The target is a tail assembly chaperone from Idiomarinaceae, with the sequence: MGFKFKRVNEITWPVTADVPQDGGKTEKHDFFCRFRYITRSEFNRLQALGEEALMRHVIVGVGETKEDIDTTEKTIREVTEVPYYTSAIYQAFLKVLIGAEAKN

The starting binder is a nanobody (VHH) of 125 residues: QVQLVESGGGSVQAGGSLRLSCAASGTTSKIHTMGWFRQAPGKEREGVAALIPFDGSTYYADSVKGRFTVSLDNAKNTVYLQMNSLKPEDTALYYCAAALYRPPDWENEDNWAYWGQGTQVTVSA

Structure prediction before any mutation:
Amino acid sequence: MGFKFKRVNEITWPVTADVPQDGGKTEKHDFFCRFRYITRSEFNRLQALGEEALMRHVIVGVGETKEDIDTTEKTIREVTEVPYYTSAIYQAFLKVLIGAEAKN
Amino acid sequence: QVQLVESGGGSVQAGGSLRLSCAASGTTSKIHTMGWFRQAPGKEREGVAALIPFDGSTYYADSVKGRFTVSLDNAKNTVYLQMNSLKPEDTALYYCAAALYRPPDWENEDNWAYWGQGTQVTVSA
């Protein structure tokens, strides 16, 4: 009996960014990012090129809800140009890779 | 900032061949996917071909499969479109495009960040 994979090609995953506010506090922004599946060998190659190269390969889209993922290049670029959004998205992707549960 | 400059357009008779070039400059290390689109008079712009430099993947519109080939010269940051067995319906303004993120739908122009000015291809019967 062969191994039966439970694998999806894309996954929509919750992301929480800590957005800096005036006065030294942060505000949470909860949203969703859709990621493309990659193999371990693809991950190793992309990470060796750098975090940015990995993100450019795996991000499919972002949205305020899991039903409204915006895949337009302009939206993705505008979000990922903001460091605390990019950092949050990267951390969420790492959880997808290791099968860690999303925090509700 | 990425700039794209197309060249190689022209007029040819049906059955002929042309090779388009697209030279990319600027922050080209940020480019994930290169592509070719075309727009015939009175029609919407449509995807023709795309190439992902990272893994060499290529994609083609059904209307050009087997006739067109997209390729890349990494040393020159130049993508090519070899167009063989040209037909009058291939007549269009051909655009080079660059996507900074992997296009979920390579044929959807909304997934592309930078565009060239276009090069005209005219195929006479």
């Amino acid at each position: 009996m062969g191994f039966k994979f439970k694998r999806v090609n894309e996954i929509t995953w919750p992301v929480t960014a800590d957005v800096p506010q005036d006065g030294g506090k942060t505000e949470k922004h909860d949203f969703f990012c859709r990621f493309r599946y990659i193999t371990r060998s693809e991950f190793n190659r992309l990470q060796a090129l750098g975090e940015e190269a990995l993100m450019r390969h795996v991000i499919v889209g972002v949205g305020e809800t899991k039903e409204d993922i915006d895949t337009t290049e302009k939206t993705i670029r505008e979000v990922t140009e903001v460091p605390y959004y990019t950092s949050a998205i990267y951390q969420a992707f790492l959880k997808v890779l290791i099968g860690a549960e999303a925090k509700n | 900032q990425v700039q794209l400059v197309e060249s190689g357009g022209g007029s040819v008779q049906a059955g002929g061949s042309l090779r388009l070039s697209c030279a990319a400059s600027g922050t080209t290390s940020k480019i994930h996917t290169m592509g070719w689109f075309r727009q015939a008079p009175g029609k919407e712009r449509e995807g023709v071909a795309a190439l992902i430099p990272f893994d060499g993947s290529t994609y083609y519109a059904d209307s050009v499969k087997g006739r067109f080939t997209v390729s890349l010269d990494n040393a020159k940051n130049t993508v090519y479109l070899q167009m063989n067995s040209l037909k009058p319906e291939d007549t269009a303004l051909y655009y080079c495009a660059a996507a900074l993120y992997r296009p979920p739908d390579w044929e959807n122009e909304d997934n592309w960040a930078y565009w060239g000015q276009g090069t005209q291809v005219t195929v006479s019967a």

The site is mostly helical. It includes the target's Arg45, Leu46 and Leu49, the stretch from Met55 to Val60, the loop and helix from Thr71 to Thr80, and Arg36 on a strand. The nanobody meets it with all three binding loops: CDR1 supplies Lys30 and His32, CDR2 supplies Phe54, and CDR3 supplies several residues from Leu100 to Ala113. Numbering is sequential along each chain and follows no antibody scheme. All structures and effects on binding come from a computational model's assessment of the interface, and none is measured.

The first mutant combines K30H and L100I, and it is expected to be a much weaker binder than the starting design. The binder's Lys30 originally forms a salt bridge with the target's Glu52 and lies against Arg56, while Leu100 makes a backbone hydrogen bond to that arginine. Histidine is shorter and mostly neutral, so it probably gives up the salt bridge. The mutant cannot be placed reliably on the target, however, and either replacement could be responsible.

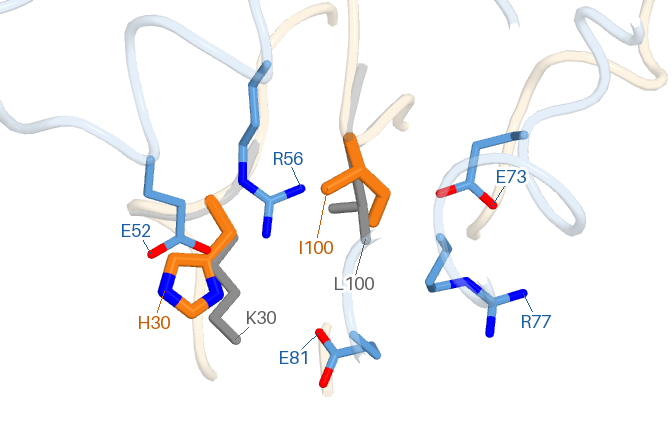
K30H and L100I are laid onto the earlier pose near the target's Glu52 and Arg56, with old side chains gray, new ones orange and target residues blue. In every panel, a dashed line is a polar contact in that particular model; the text follows the consensus of the predictions, so the two can differ.

D110E with A113P also gives a far weaker predicted binder than the starting design, which remains the best design so far. The binder's Asp110 pairs backbone to backbone with the target's Glu73, and Ala113 rests against the same residue. Proline restricts the backbone and could distort this part of CDR3, although there is no dependable structure to confirm it.

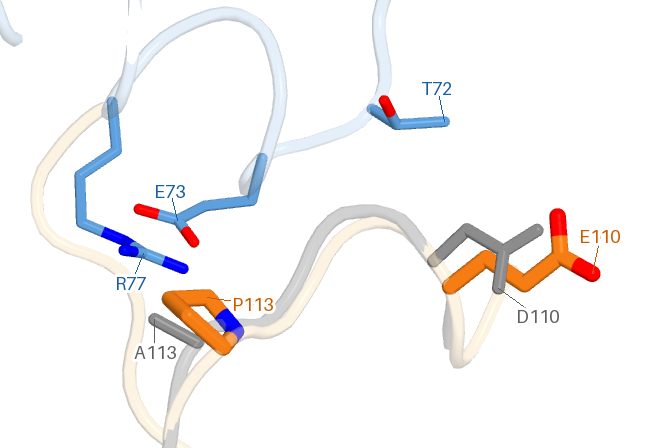
D110E and A113P are overlaid on the earlier pose beside the target's Thr72, Glu73 and Arg77.

With R102G and P103A, the nanobody is expected to be a weaker binder. Its Arg102 lies against the target's Arg36 and His57, hydrogen bonds to His57 and pairs with the backbone of Arg56, whereas Pro103 only grazes Arg36. The new contacts are uncertain, but removing both a long side chain and a rigid proline plausibly costs packing and loosens the loop.

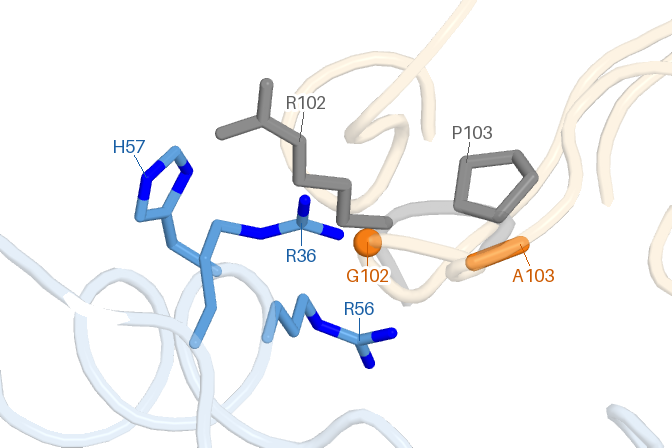
R102G and P103A are shown with the target's Arg36, Arg56 and His57.

The single replacement F54E is expected to make a much weaker binder. Phe54 of the nanobody sits against the target's Arg45, Leu46, Leu49 and His57, with a backbone hydrogen bond to Arg45. Glutamate might in principle pair with that arginine, but no convincing complex emerges. The likely difficulty is that a carboxylate sheds water at a high cost and cannot cover the leucines as a nonpolar ring does.

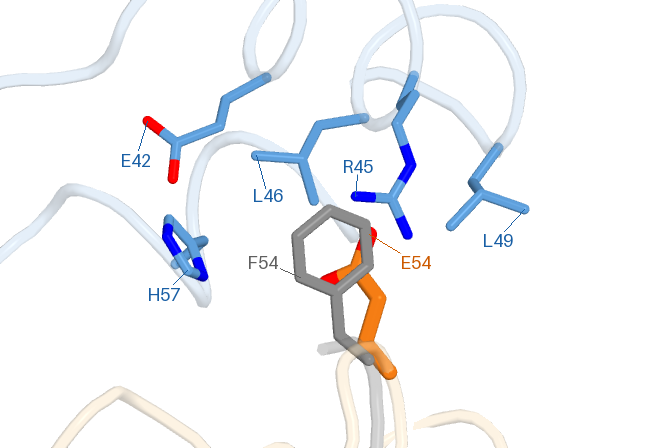
F54E is superimposed on the earlier pose among the target's Arg45, Leu46, Leu49 and His57.

Pairing R102D with N111Q weakens predicted binding greatly. Aspartate would remove the like-charge approach between the binder's Arg102 and the target's Arg36, but it may be too short to preserve the packing there. Glutamine lengthens the binder's Asn111, which hydrogen bonds to the backbone of the target's Thr71. Without a reliable pose or separate replacements, the two effects cannot be untangled.

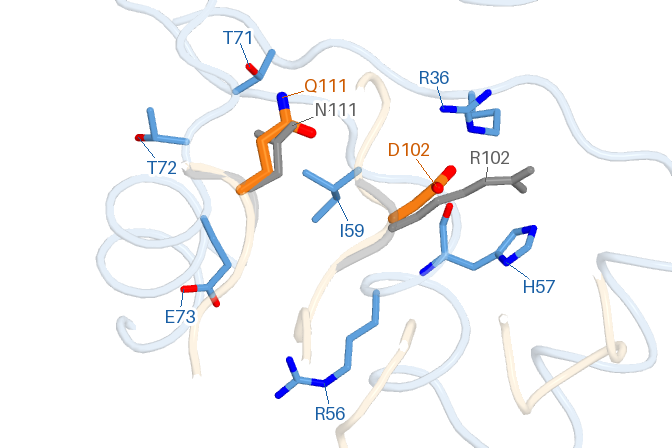
R102D and N111Q are laid onto the earlier pose near the target's Arg36, His57 and Thr71.

The mutant carrying F54S and L100R is expected to be a far weaker binder. Serine is too small to take over the ring's contact with the target's Leu46 and Leu49, and the new arginine would bring positive charge near the target's Arg56. Both are plausible penalties, though the model leaves the mutant's position unresolved.

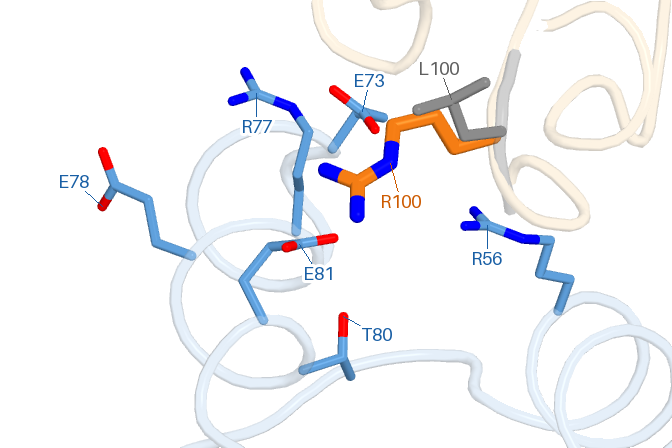
L100R is overlaid on the earlier pose with the target's Arg56, Glu73 and Arg77.

Y101D alone yields a much weaker predicted binder. The nanobody's Tyr101 nestles among the target's Met55, Arg56, Ile59, Ile76 and Thr80, and it hydrogen bonds to Thr80. With aspartate there, no trustworthy arrangement is found. A short, charged side chain presumably leaves this largely nonpolar pocket unfilled and is itself costly to bury.

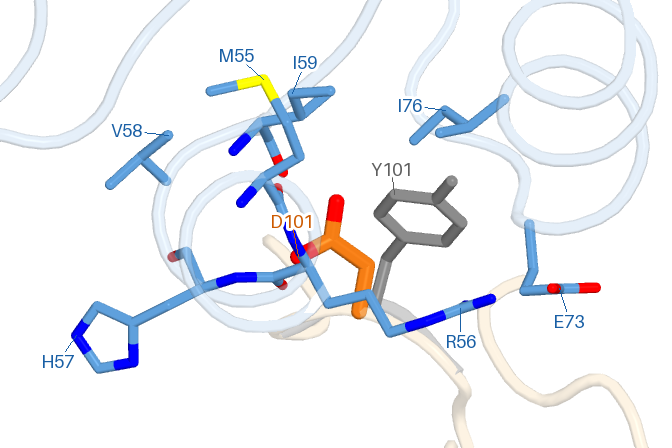
Y101D is set onto the earlier pose beside the target's Met55, Arg56, Ile59 and Ile76.

A weaker binder is expected from H32E together with P104D. The binder's His32 leans on and hydrogen bonds to the target's His57, while Pro104 lies against the target's Val60 and Thr71. Carboxylates may be poor substitutes for these rings, but the mutant's own contacts cannot be assigned.

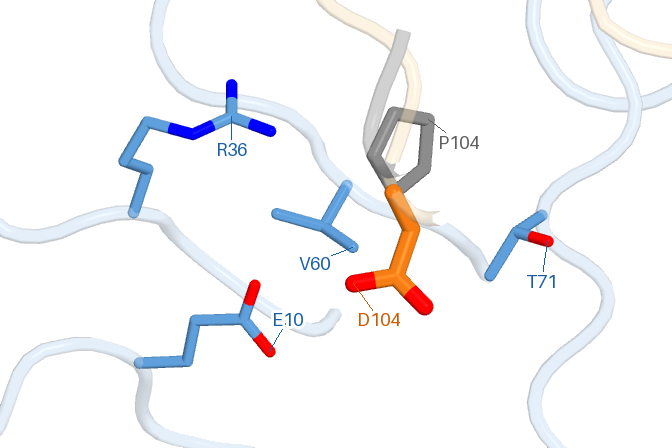
P104D is shown with the target's Glu10, Arg36, Val60 and Thr71.

Combining L100Y and N111K lowers the predicted binding strength. Tyrosine adds bulk where the binder's Leu100 makes its backbone hydrogen bond to the target's Arg56, and lysine removes the amide that reaches the target's Thr71. The resulting pose is uncertain, and the old contacts do not reveal which change matters.

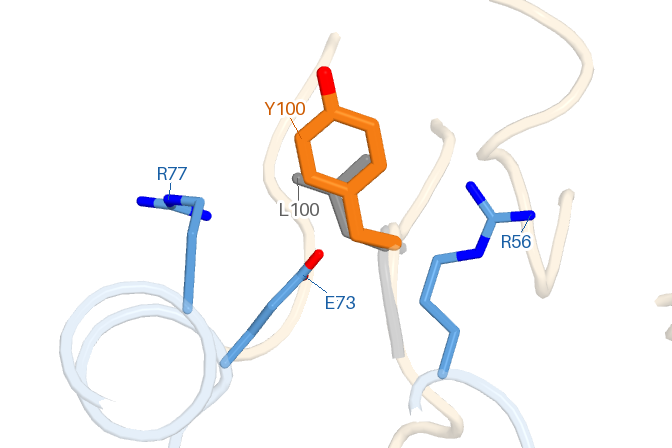
L100Y appears beside the target's Arg56, Glu73 and Arg77.

F54Y with Y101K is expected to produce a much weaker binder, with no well-defined placement. Binder position 54 keeps its ring and gains a hydroxyl near the target's leucines, while position 101 trades its ring for a flexible, charged chain. The result for Y101D suggests that charge near the target's Ile59 and Ile76 is a problem, but the added hydroxyl may contribute too.

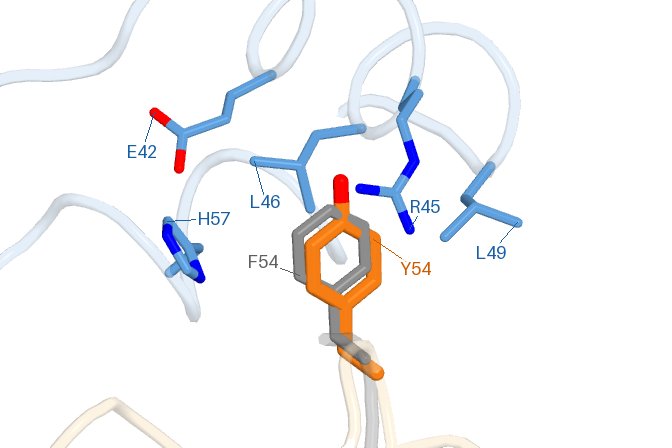
F54Y is laid onto the earlier pose near the target's Arg45, Leu46, Leu49 and His57.

The replacements F54I and L100V give a weaker predicted binder. Both keep a nonpolar side chain, but both introduce branching next to the backbone. Isoleucine may cover the target's Leu46, Leu49 and His57 less well than a flat ring, and valine may disturb the backbone contact with Arg56. The modelled complex is too uncertain to decide between them.

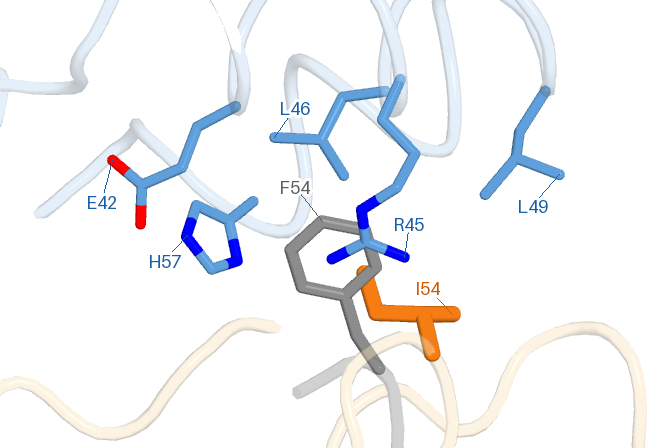
F54I is shown among the target's Arg45, Leu46, Leu49 and His57.

When F54M accompanies Y101N, the nanobody is expected to be a far weaker binder. It loses both the ring against the target's Leu46 and Leu49 and the ring against Ile59 and Ile76, and no reliable pose remains. Methionine is at least nonpolar, whereas the small, polar asparagine probably shares some of aspartate's drawbacks at position 101.

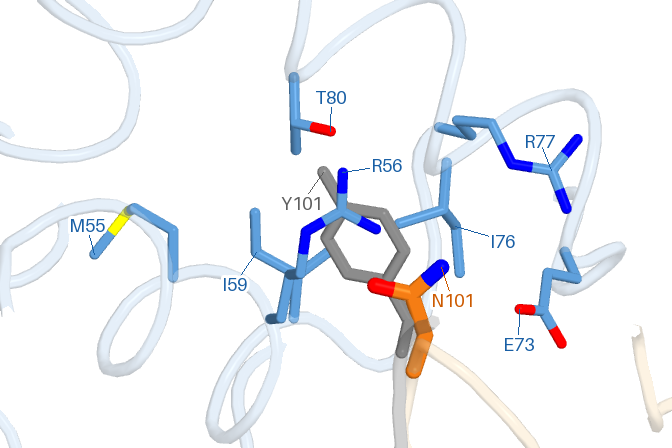
Y101N is shown with the target's Met55, Ile59, Ile76 and Thr80.

L100K and R102Q together reduce predicted binding sharply. In effect, the binder's positive charge moves from position 102, near the target's Arg36, to position 100, near its Arg56. This may exchange one repulsion for another while sacrificing some of the arginine's packing, although the new contacts are unknown.

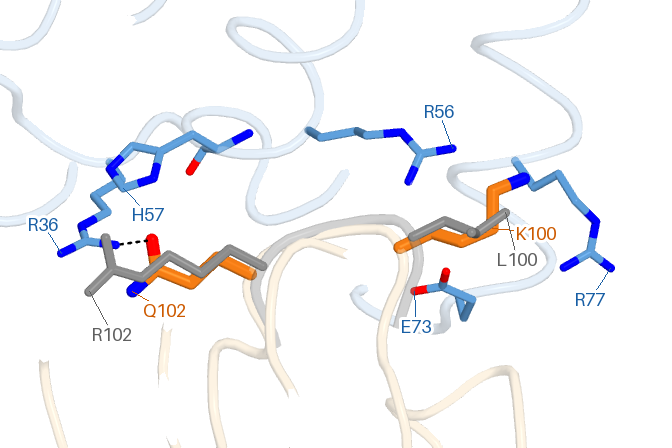
R102Q and L100K appear with the target's Arg36, Arg56 and His57.

The mutant with N111H and A113Y is expected to be a weaker binder. Histidine may not reproduce the hydrogen bond from the binder's Asn111 to the target's Thr71, and tyrosine may crowd the spot where the small Ala113 meets the target's Glu73. Neither idea can be checked, because the model does not settle on a complex.

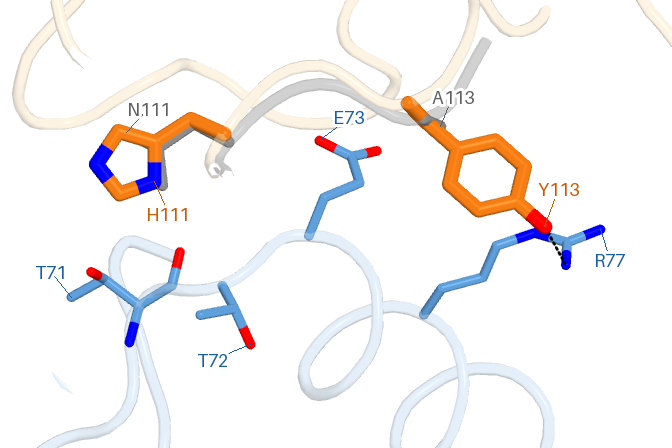
N111H and A113Y are shown near the target's Thr71, Thr72, Glu73 and Arg77.

K30S with Y101F is expected to make a stronger binder than the starting design. The binder's Phe101 loses the hydrogen bond to the target's Thr80, but it keeps the packing against Met55, Arg56, Ile59, Ile76 and Thr80 and also reaches Arg77. The ring therefore seems to matter more than the hydroxyl. Ser30 only brushes the target's Arg56, giving up the salt bridge to Glu52 but also removing a positive charge from beside that arginine. Either replacement could account for the gain, and both are carried forward in the best design so far.

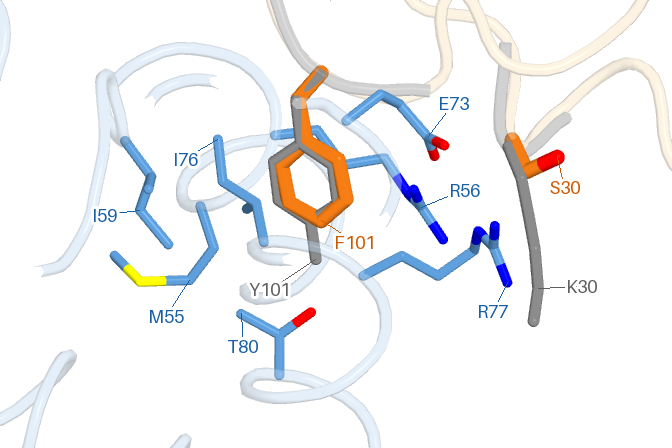
Y101F and K30S are shown with the target's Met55, Arg56, Ile59, Ile76, Arg77 and Thr80.

Adding R102Y to that design strengthens predicted binding further. Like the arginine it replaces, the binder's Tyr102 lies against the target's Arg36 and His57 and pairs with the backbone of Arg56, and it now contacts Val60 as well. Here the gain belongs to a single replacement. Tyrosine probably relieves the repulsion from Arg36 while offering a broad packing surface, which glycine, aspartate and glutamine lack. This mutant becomes the best design so far.

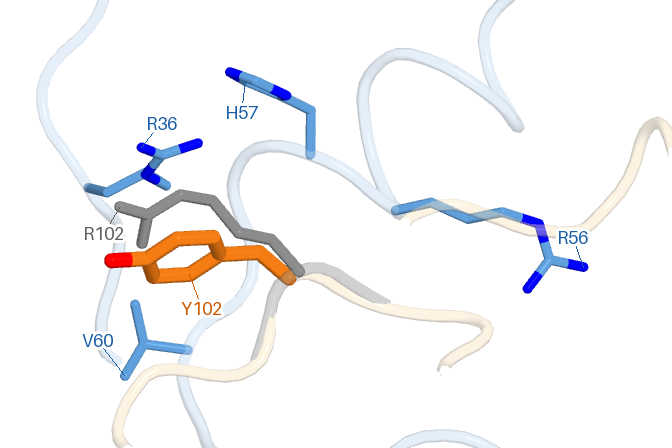
R102Y is shown among the target's Arg36, Arg56, His57 and Val60.

On this background, P104S with N111Q is expected to give a stronger binder, and both replacements are kept. In the preceding design the binder's Asn111 only skims the target's Thr71 and Glu73, whereas the longer Gln111 rests on Thr71 and hydrogen bonds to it. Ser104 exchanges the proline's packing on the target's Val60 and Thr71 for glancing contact with those residues and Glu10. Backbone hydrogen bonds from the binder's Leu100 and Phe101 to the target's Glu73 also disappear, so the contacts explain the gain only in part. N111Q was earlier part of a much weaker predicted binder alongside R102D, which shows why a double mutant is a poor basis for rejecting either replacement.

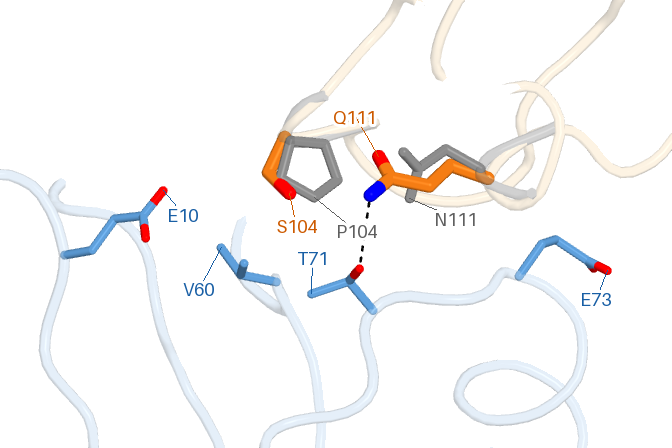
P104S and N111Q appear beside the target's Glu10, Val60, Thr71 and Glu73.

The best design overall carries K30S, Y101F, R102Y, P104S and N111Q. Its interface is modelled with confidence, and it is expected to be a much stronger binder than the starting nanobody.

Its sequence is: QVQLVESGGGSVQAGGSLRLSCAASGTTSSIHTMGWFRQAPGKEREGVAALIPFDGSTYYADSVKGRFTVSLDNAKNTVYLQMNSLKPEDTALYYCAAALFYPSDWENEDQWAYWGQGTQVTVSA

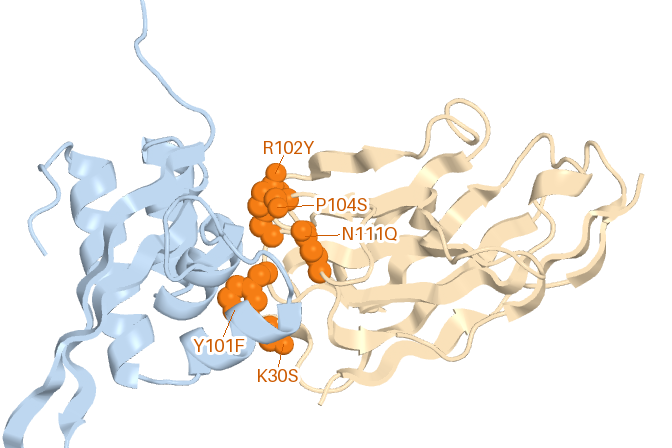
The whole final complex is shown with the target pale blue, the binder pale orange and the side chains that differ from the start as orange spheres.

For this target, the predictions favor an interface carried by aromatic side chains at binder positions 54, 101 and 102. Phenylalanine at 54 covers the target's Arg45, Leu46, Leu49 and His57. A ring at 101 fills the pocket around the target's Met55, Ile59 and Ile76, where a hydroxyl appears dispensable. At 102, neutral tyrosine is preferred to arginine beside the target's Arg36.

Around these rings, the favored design keeps His32 against the target's His57, the backbone hydrogen bonds from Leu100 and Tyr102 to the target's Arg56, and Asp110 and the small Ala113 against the target's Glu73. Serines at binder positions 30 and 104 and a glutamine at 111 suit the edges, although each is supported only as part of a pair.

The predictions argue most directly against acidic replacements at 54 and 101. Paired replacements also suggest avoiding other nonaromatic side chains at those positions, small ones at 102, and added positive charge at 100 beside the target's Arg56.